The target is Csm2, a Cms protein of the CRISPR system of Bergeyella zoohelcum, and the sequence used may represent a single domain of it.

Target sequence: MSNYNAQKRENFPKGNNAGKSKHNSPKIDFKETYFKTTYQYLNNINEENIELDMIFNAISKFVEIECKSITTTQLRNIYAKIVDCDTVKSLKMLRPNLAYIAAKQKNAKDVVMFLDQLIQDVKDDPKQDVEDNKHLISFKKVMEAIVAYHKFHHNTK

Starting binder sequence: MDEELEAMLEELDMLGEELLEALEEAKKSGDPEAIEIFEEALKDYKEFRRILSKELEEARKKEEKKQ

Predicted complex (target, then binder):
């Protein structure tokens, strides 16, 4: 198929290099900025060295700074769907729904797309037994903290 | 059981219809970011539908063999 040149469109004559538009801000990488330690917790890496206070402080900062436009109601509706998931597989099946929400609810888009990234990165157990519930449980605790800090910092309906 | 899997598949198919409509709207409005998001969501939807359909088929086969 001829989809090969979509990535080759490099230099167009563009005439906006002199001034920067207000949309020219660099994208904030939420994972790198706020969630490095939390990812270690989610992946059960170096559990002896993980400080829960560091995780919760970073989540609180993420919510305070980056989650201003999303409402607590939007977050709680997503959290309710997550709580109903009993397996990592059912959790990952929420991803198309989150993408739909992100595209339809523009005020929530950036946060919801990051929640999609978190779900994508939750480790799956090759066995179907309950022994891998730790990854799902840890993810649900992270989501609970996000909702709780959102209510604390922003107090939206 | 088959009823739970059937309900999950029905809900997934309703979302799939909404995604197709949303993609068509995004194409008409020329919103390339929305197009990319909905196309990727449709790809995930198709994979999950395939998995659920296979699980439902296997569950029905088990019930038929218990006669």
């Amino acid at each position: 198929m001829s989809n090969y040149n979509a990535q080759k469109r490099e230099n167009f004559p563009k005439g906006n290099n002199a001034g920067k538009s207000k949309h020219n801000s660099p994208k904030i990488d939420f994972k790198e900025t706020y969630f490095k330690t939390t990812y270690q917790y989610l992946n059960n890496i170096n559990e002896e060295n993980i400080e829960l206070d560091m995780i919760f402080n970073a989540i609180s900062k993420f919510v305070e700074i980056e989650c201003k436009s999303i409402t607590t109601t939007q977050l709680r509706n997503i959290y309710a769907k997550i709580v109903d998931c009993d397996t990592v597989k059912s959790l990952k099946m929420l991803r198309p729904n989150l993408a739909y929400i992100a595209a339809k609810q523009k005020n929530a888009k950036d946060v919801v797309m990051f929640l999609d990234q978190l779900i994508q990165d939750v480790k799956d157990d090759p066995k179907q037994d309950v022994e891998d519930n730790k990854h799902l449980i840890s993810f649900k605790k992270v989501m609970e903290a996000i909702v709780a800090y959102h209510k604390f910092h922003h107090n939206t309906k | 059981m088959d009823e739970e899997l059937e309900a999950m598949l029905e809900e997934l198919d309703m979302l799939g219809e909404e995604l197709l409509e949303a993609l068509e709207e995004a194409k008409k409005s020329g919103d390339p970011e929305a197009i990319e998001i909905f196309e990727e969501a449709l790809k995930d939807y198709k994979e999950f539908r395939r998995i659920l359909s296979k699980e439902l088929e296997e569950a029905r086969k088990k019930e038929e063999k218990k006669q």

The site is a largely helical surface where the target's M93, P96, A99, Y100 and A103 form a nonpolar strip bordered by lysines. The starting design, a 67-residue minibinder, lays two helices against it. All structures here are predictions, and every statement about binding is inferred from them without measurement. Each variant is made from the best design so far, the incumbent, and compared with it. Replacements are always in the binder.

The first variant combines L to S at position 15, F to I at position 38 and L to Y at position 52. On the target, L15 touches P96, N97 and Y100, F38 touches Y100 and A103, and L52 meets M93. Predicted affinity probably stays about level with the incumbent's, and the starting design is kept. The variant cannot be placed reliably, so the tie says little about any one replacement.

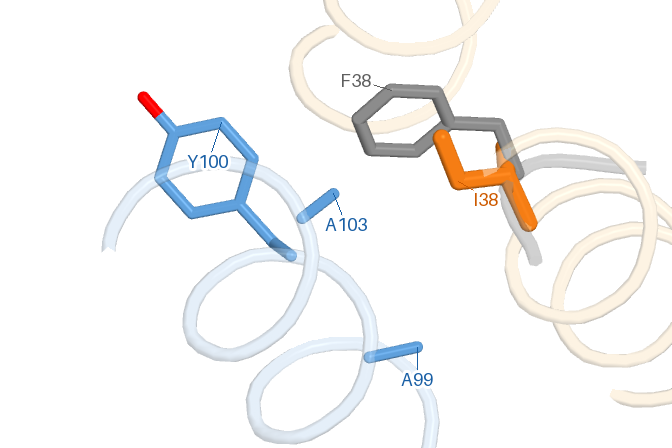
F to I at position 38 is shown near target A99, Y100 and A103, with the old side chain gray, the new one orange and the target's residues blue. Throughout, dashed lines are the polar contacts of just the one model drawn; the discussion ignores those that don't recur across predictions.

The next replacement is D to A at position 44, in the second helix, where the aspartate rests against target P96. The binder's modelled hold on the target is weaker. Its position is uncertain, leaving no contacts to explain the loss.

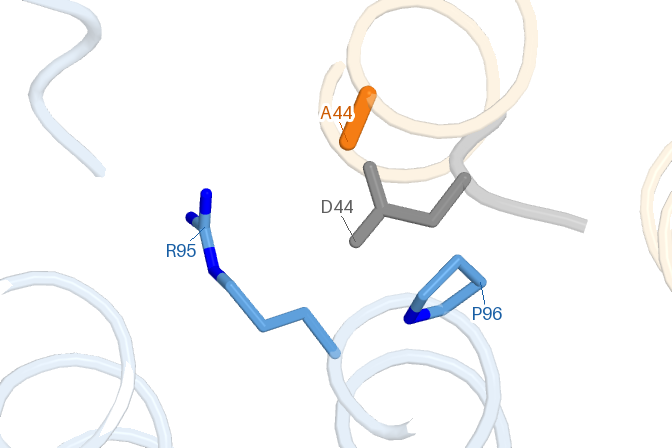
D to A at position 44 is shown with target R95 and P96.

I to F at position 37 puts an aromatic ring in place of a branched side chain that touches target A99. Predicted affinity goes down. No dependable pose emerges, and the ring may be hard to accommodate with its neighbours unchanged.

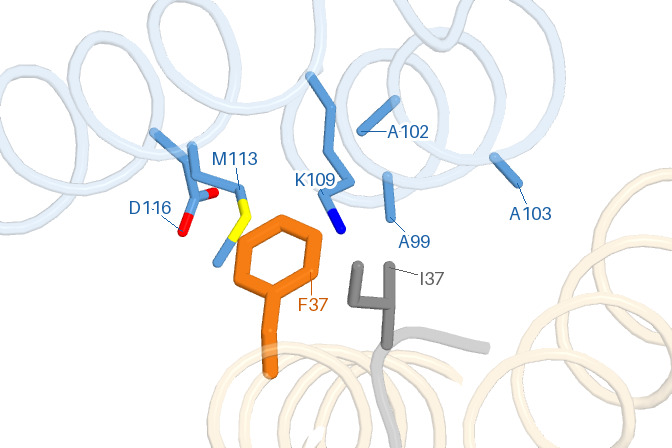
I to F at position 37 is shown with target A99, A102, M113 and D116.

D to Q at position 31 neutralizes a loop residue that forms a salt bridge with target K106. In the model, this variant seems a weaker binder. Loss of the charge pair is a plausible cause, though the complex is too uncertain to confirm it.

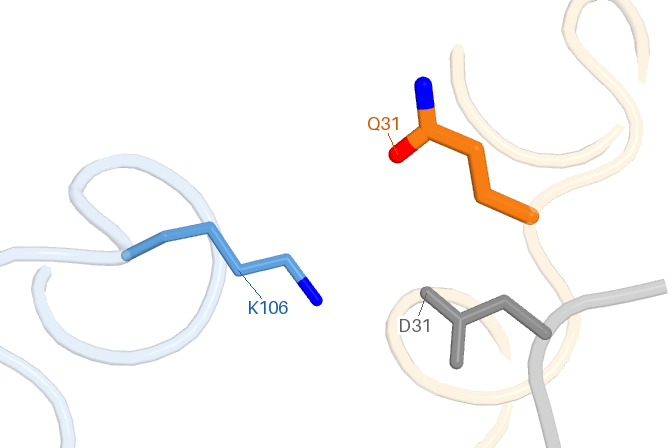
D to Q at position 31 is shown with target K106.

E to R at position 33 reverses the charge of a residue paired with target K109. Computed affinity probably falls below the incumbent's. The binder has no well-defined placement, but chemistry suggests a reason: K109 loses its acidic partner and gains a positive neighbour.

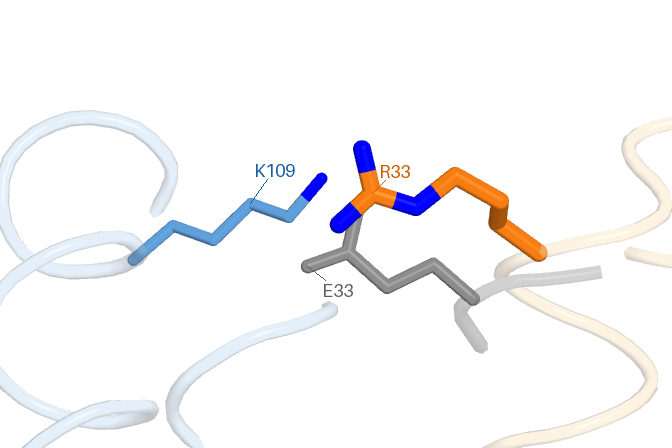
E to R at position 33 is shown with target K109.

F to T at position 48 removes a ring that lies across target K92, M93 and P96. The predicted grip loosens. The new contacts are unresolved, and the starting design may depend on the surface that the ring covers.

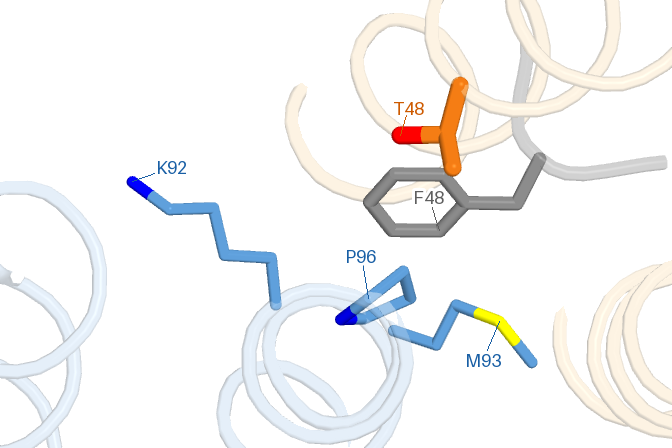
F to T at position 48 is shown with target K92, M93 and P96.

Another variant joins A to T at position 22, D to N at position 44 and F to V at position 48. A22 grazes target Y100 and K104, D44 touches target P96, and F48 covers target K92, M93 and P96. Expected affinity is lower. With three changes and no trustworthy pose, the cause cannot be assigned.

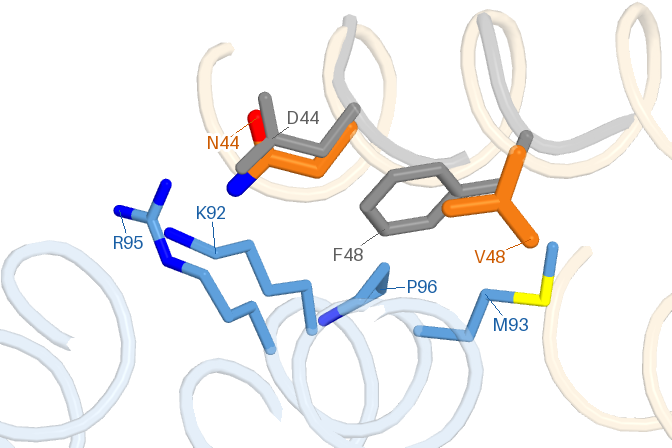
F to V at position 48 and D to N at position 44 are shown with target K92, M93, R95 and P96, the two designs superimposed.

E to Y at position 18, in the first helix, replaces a glutamate lying against target Y100. The modelled variant appears to bind less well. Its arrangement on the target is unresolved, so there is no evidence that the two tyrosines stack.

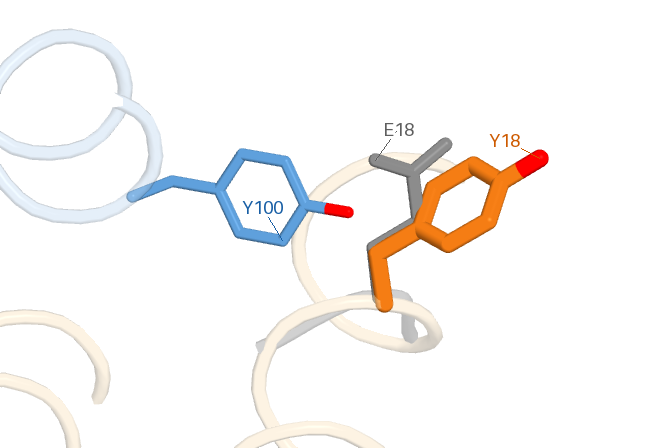
E to Y at position 18 is shown with target Y100, the two designs superimposed.

The following variant combines E to R at position 33, A to D at position 34 and I to F at position 37. E33 pairs with target K109, A34 has no consistent contact, and I37 touches target A99. Predicted affinity rises far above the incumbent's, and all three replacements are carried forward.

The binder shifts on the target. R33 lies against target K27, D34 takes over the salt bridge to target K109, and F37 spreads across target A99, A102, M113 and D116. In the first helix, E18 pairs with target K104 while E25 switches from that lysine to K106. Binder L19 moves from target Y100 to A99, and L15 leaves target P96. The replacements at 33 and 37 were each unfavorable alone, so the combination probably works by supplying K109 with a new acid in a pose that fits the ring. D34 is never introduced alone, and its separate share is unknown.

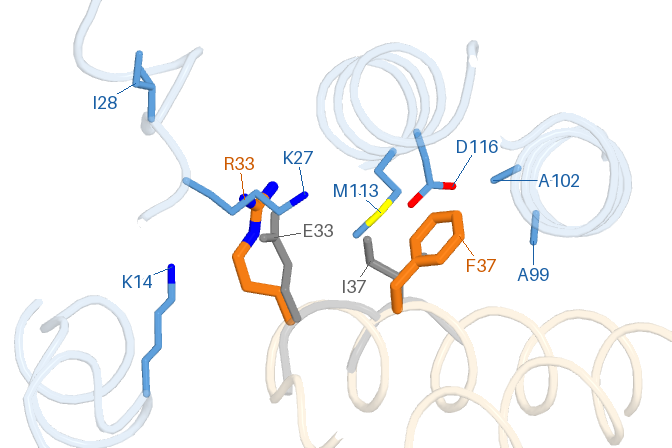
I to F at position 37 and E to R at position 33 are shown with target K27, A99, A102, M113 and D116, the two designs superimposed.

R to S at position 33 shortens the side chain that reaches target K27. The computed hold is weaker. Serine only brushes target K27 and M113, and binder E25 loses its bridge to target K106. With D34 serving the nearby lysine, arginine's reach seems useful here.

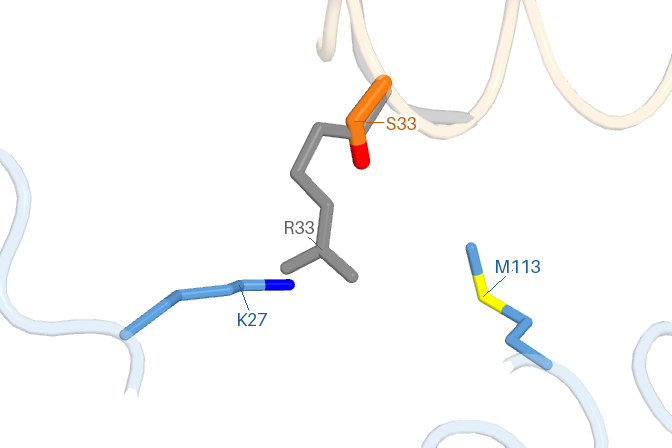
R to S at position 33 is shown with target K27 and M113, the two designs superimposed.

F to T at position 48 is tried on this incumbent, whose ring still spans target K92, M93 and P96. Predicted affinity drops. Threonine keeps only M93, and a new salt bridge between binder E40 and target R95 apparently fails to compensate in this setting.

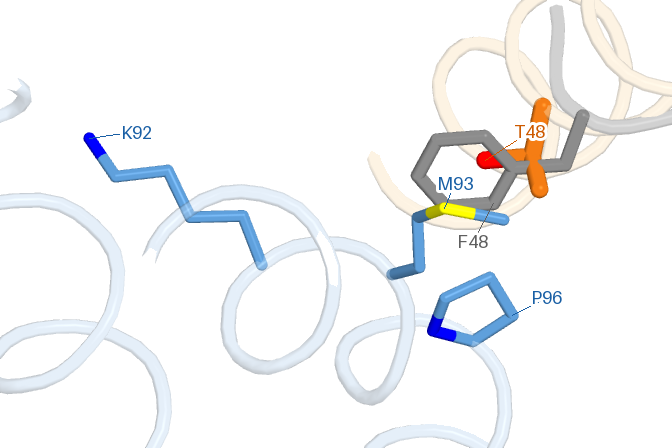
F to T at position 48 is shown with target K92, M93 and P96.

E to S at position 40 trims a second-helix glutamate that makes only glancing contact with target R95. The variant models as a seemingly stronger binder and becomes the incumbent. S40 forms a hydrogen bond to R95, binder D44 comes against the same arginine, and binder L15 regains target P96, although binder E25 loses its pairing with target K106. A short hydroxyl side chain probably fits beside R95 better than a long, flexible acid.

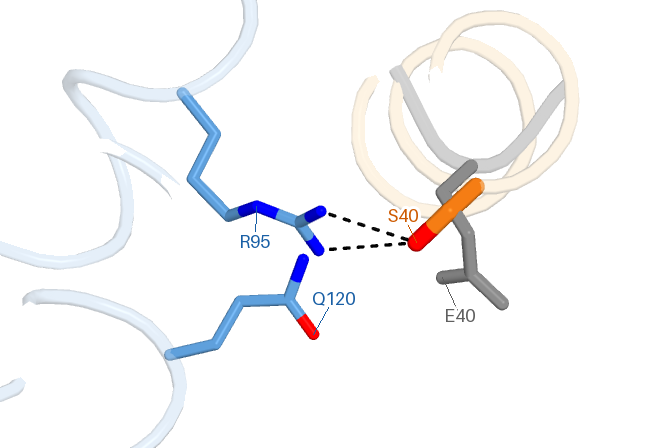
E to S at position 40 is shown with target R95 and Q120.

D to S at position 34 removes the carboxylate paired with target K109. Expected affinity falls far below the incumbent's. Serine still hydrogen-bonds to the lysine, while binder D44 loses its close packing against target R95. A neutral hydrogen bond seems a poor substitute for this salt bridge.

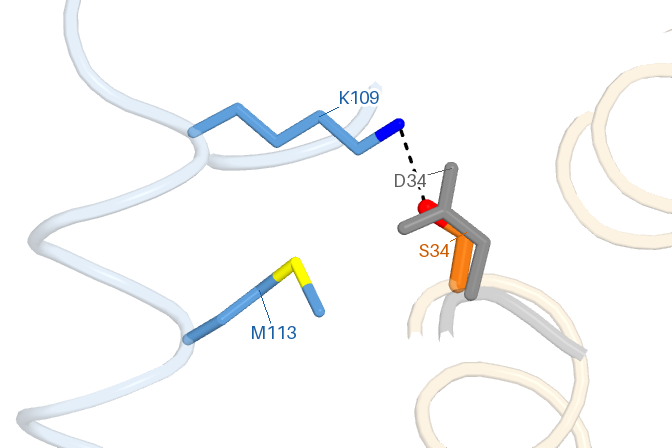
D to S at position 34 is shown with target K109 and M113.

D to A at position 44 returns, with the aspartate now lying against target R95 and forming a salt bridge to it. The modelled hold is stronger, and the replacement is kept. A44 lightly touches target R95 and P96, and binder Y45 gains contact with P96. The smaller residue may let the helix settle closer. Since it was unfavorable in the starting design, the benefit presumably depends on the shifted pose or on S40 already engaging R95.

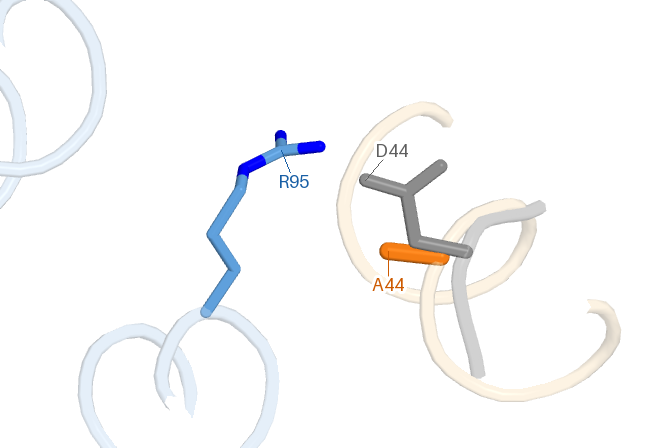
D to A at position 44 is shown with target R95.

F to I at position 37 restores the original residue in place of the ring covering target A99, A102, M113 and D116. Predicted affinity declines sharply. The binder can no longer be placed with confidence, which suggests that the ring anchors this pose, even though it was insufficient alone.

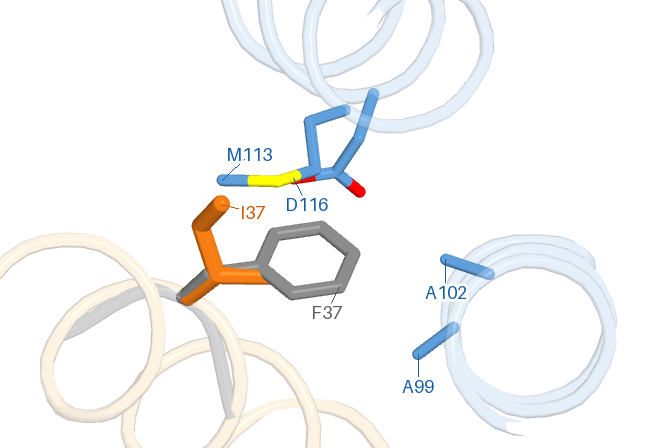
F to I at position 37 is shown with target A99, A102, M113 and D116, the two designs superimposed.

F to T at position 48 is made again, with the ring still against target K92, M93 and P96. The modelled variant appears to bind more strongly and becomes the incumbent. T48 again touches only M93, but binder I51 now joins it there, while binder F38 loses target A99. This background differs from that of the previous attempt only by S40 and A44. Those smaller residues may allow a closer approach in which the ring becomes an obstacle, though the contacts do not establish this.

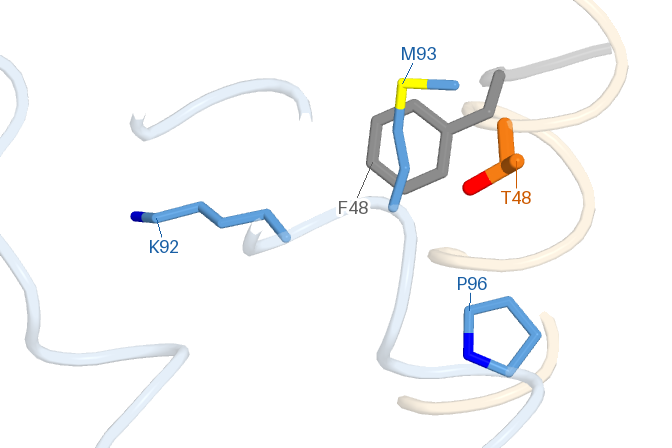
F to T at position 48 is shown with target K92, M93 and P96.

A further variant has L to F at position 12, L to Q at position 19 and D to E at position 34. L12 touches target P96, L19 touches target P96 and A99, and D34 pairs with target K109. Computed affinity probably sinks far below the incumbent's. All these contacts persist, with Q19 adding a hydrogen bond to the backbone of target P96 and E34 also lying along K109, so the contacts do not explain the loss. A polar amide on the nonpolar strip, a bulkier ring or a longer acid could each contribute.

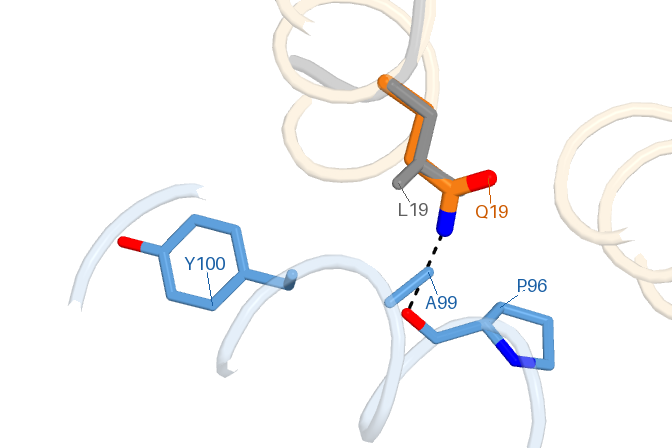
L to Q at position 19 is shown with target P96, A99 and Y100.

E to L at position 3 alters a residue near the binder's N-terminus with no consistent target contact. The predicted hold is essentially unchanged, and the incumbent stays. Leucine makes no lasting contact either, as expected away from the interface.

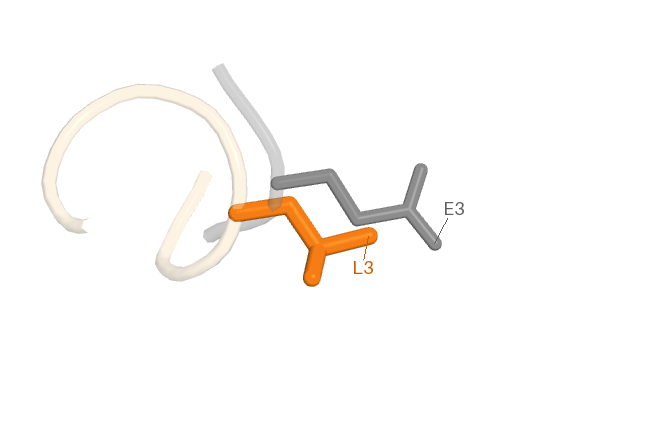
E to L at position 3 is shown, with no target residue close enough to be drawn.

The best design overall carries R33, D34, F37, S40, A44 and T48, all in the second helix. Its interface is modelled with confidence, and it is predicted to bind far better than the starting design.

Final binder sequence: MDEELEAMLEELDMLGEELLEALEEAKKSGDPRDIEFFESALKAYKETRRILSKELEEARKKEEKKQ

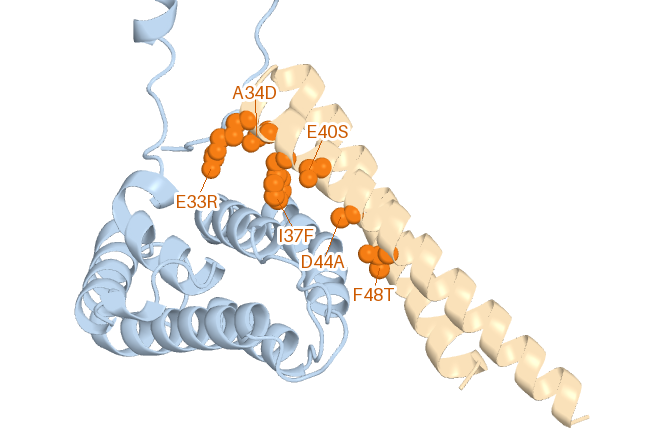
The final complex is shown with the target pale blue, the binder pale orange and the side chains that differ from the start as orange spheres.

The predictions favor a binder with an aromatic ring at position 37, set against target A99, A102, M113 and D116, together with an aspartate at 34 for target K109. Alongside them they favor arginine at 33, which in the final model pairs with target D110 and touches M113. Near target R95 and P96 they prefer small side chains, serine at 40 and alanine at 44, and with those present, threonine at 48 against target M93. The remaining interface is mostly nonpolar: binder L12, L15, L19 and Y45 surround target P96, binder F38 meets target A103, and binder I51 and L52 cover target M93. Binder E18 lies against target Y100 and pairs with K104.

The predictions disfavor leaving target K109 without an acidic partner, giving up the ring at 37 in the shifted pose, and shortening 33 to serine. They also argue against shrinking 44 or 48 before the rest of the second helix is adapted, since the same replacement can lower predicted affinity in one background and raise it in another.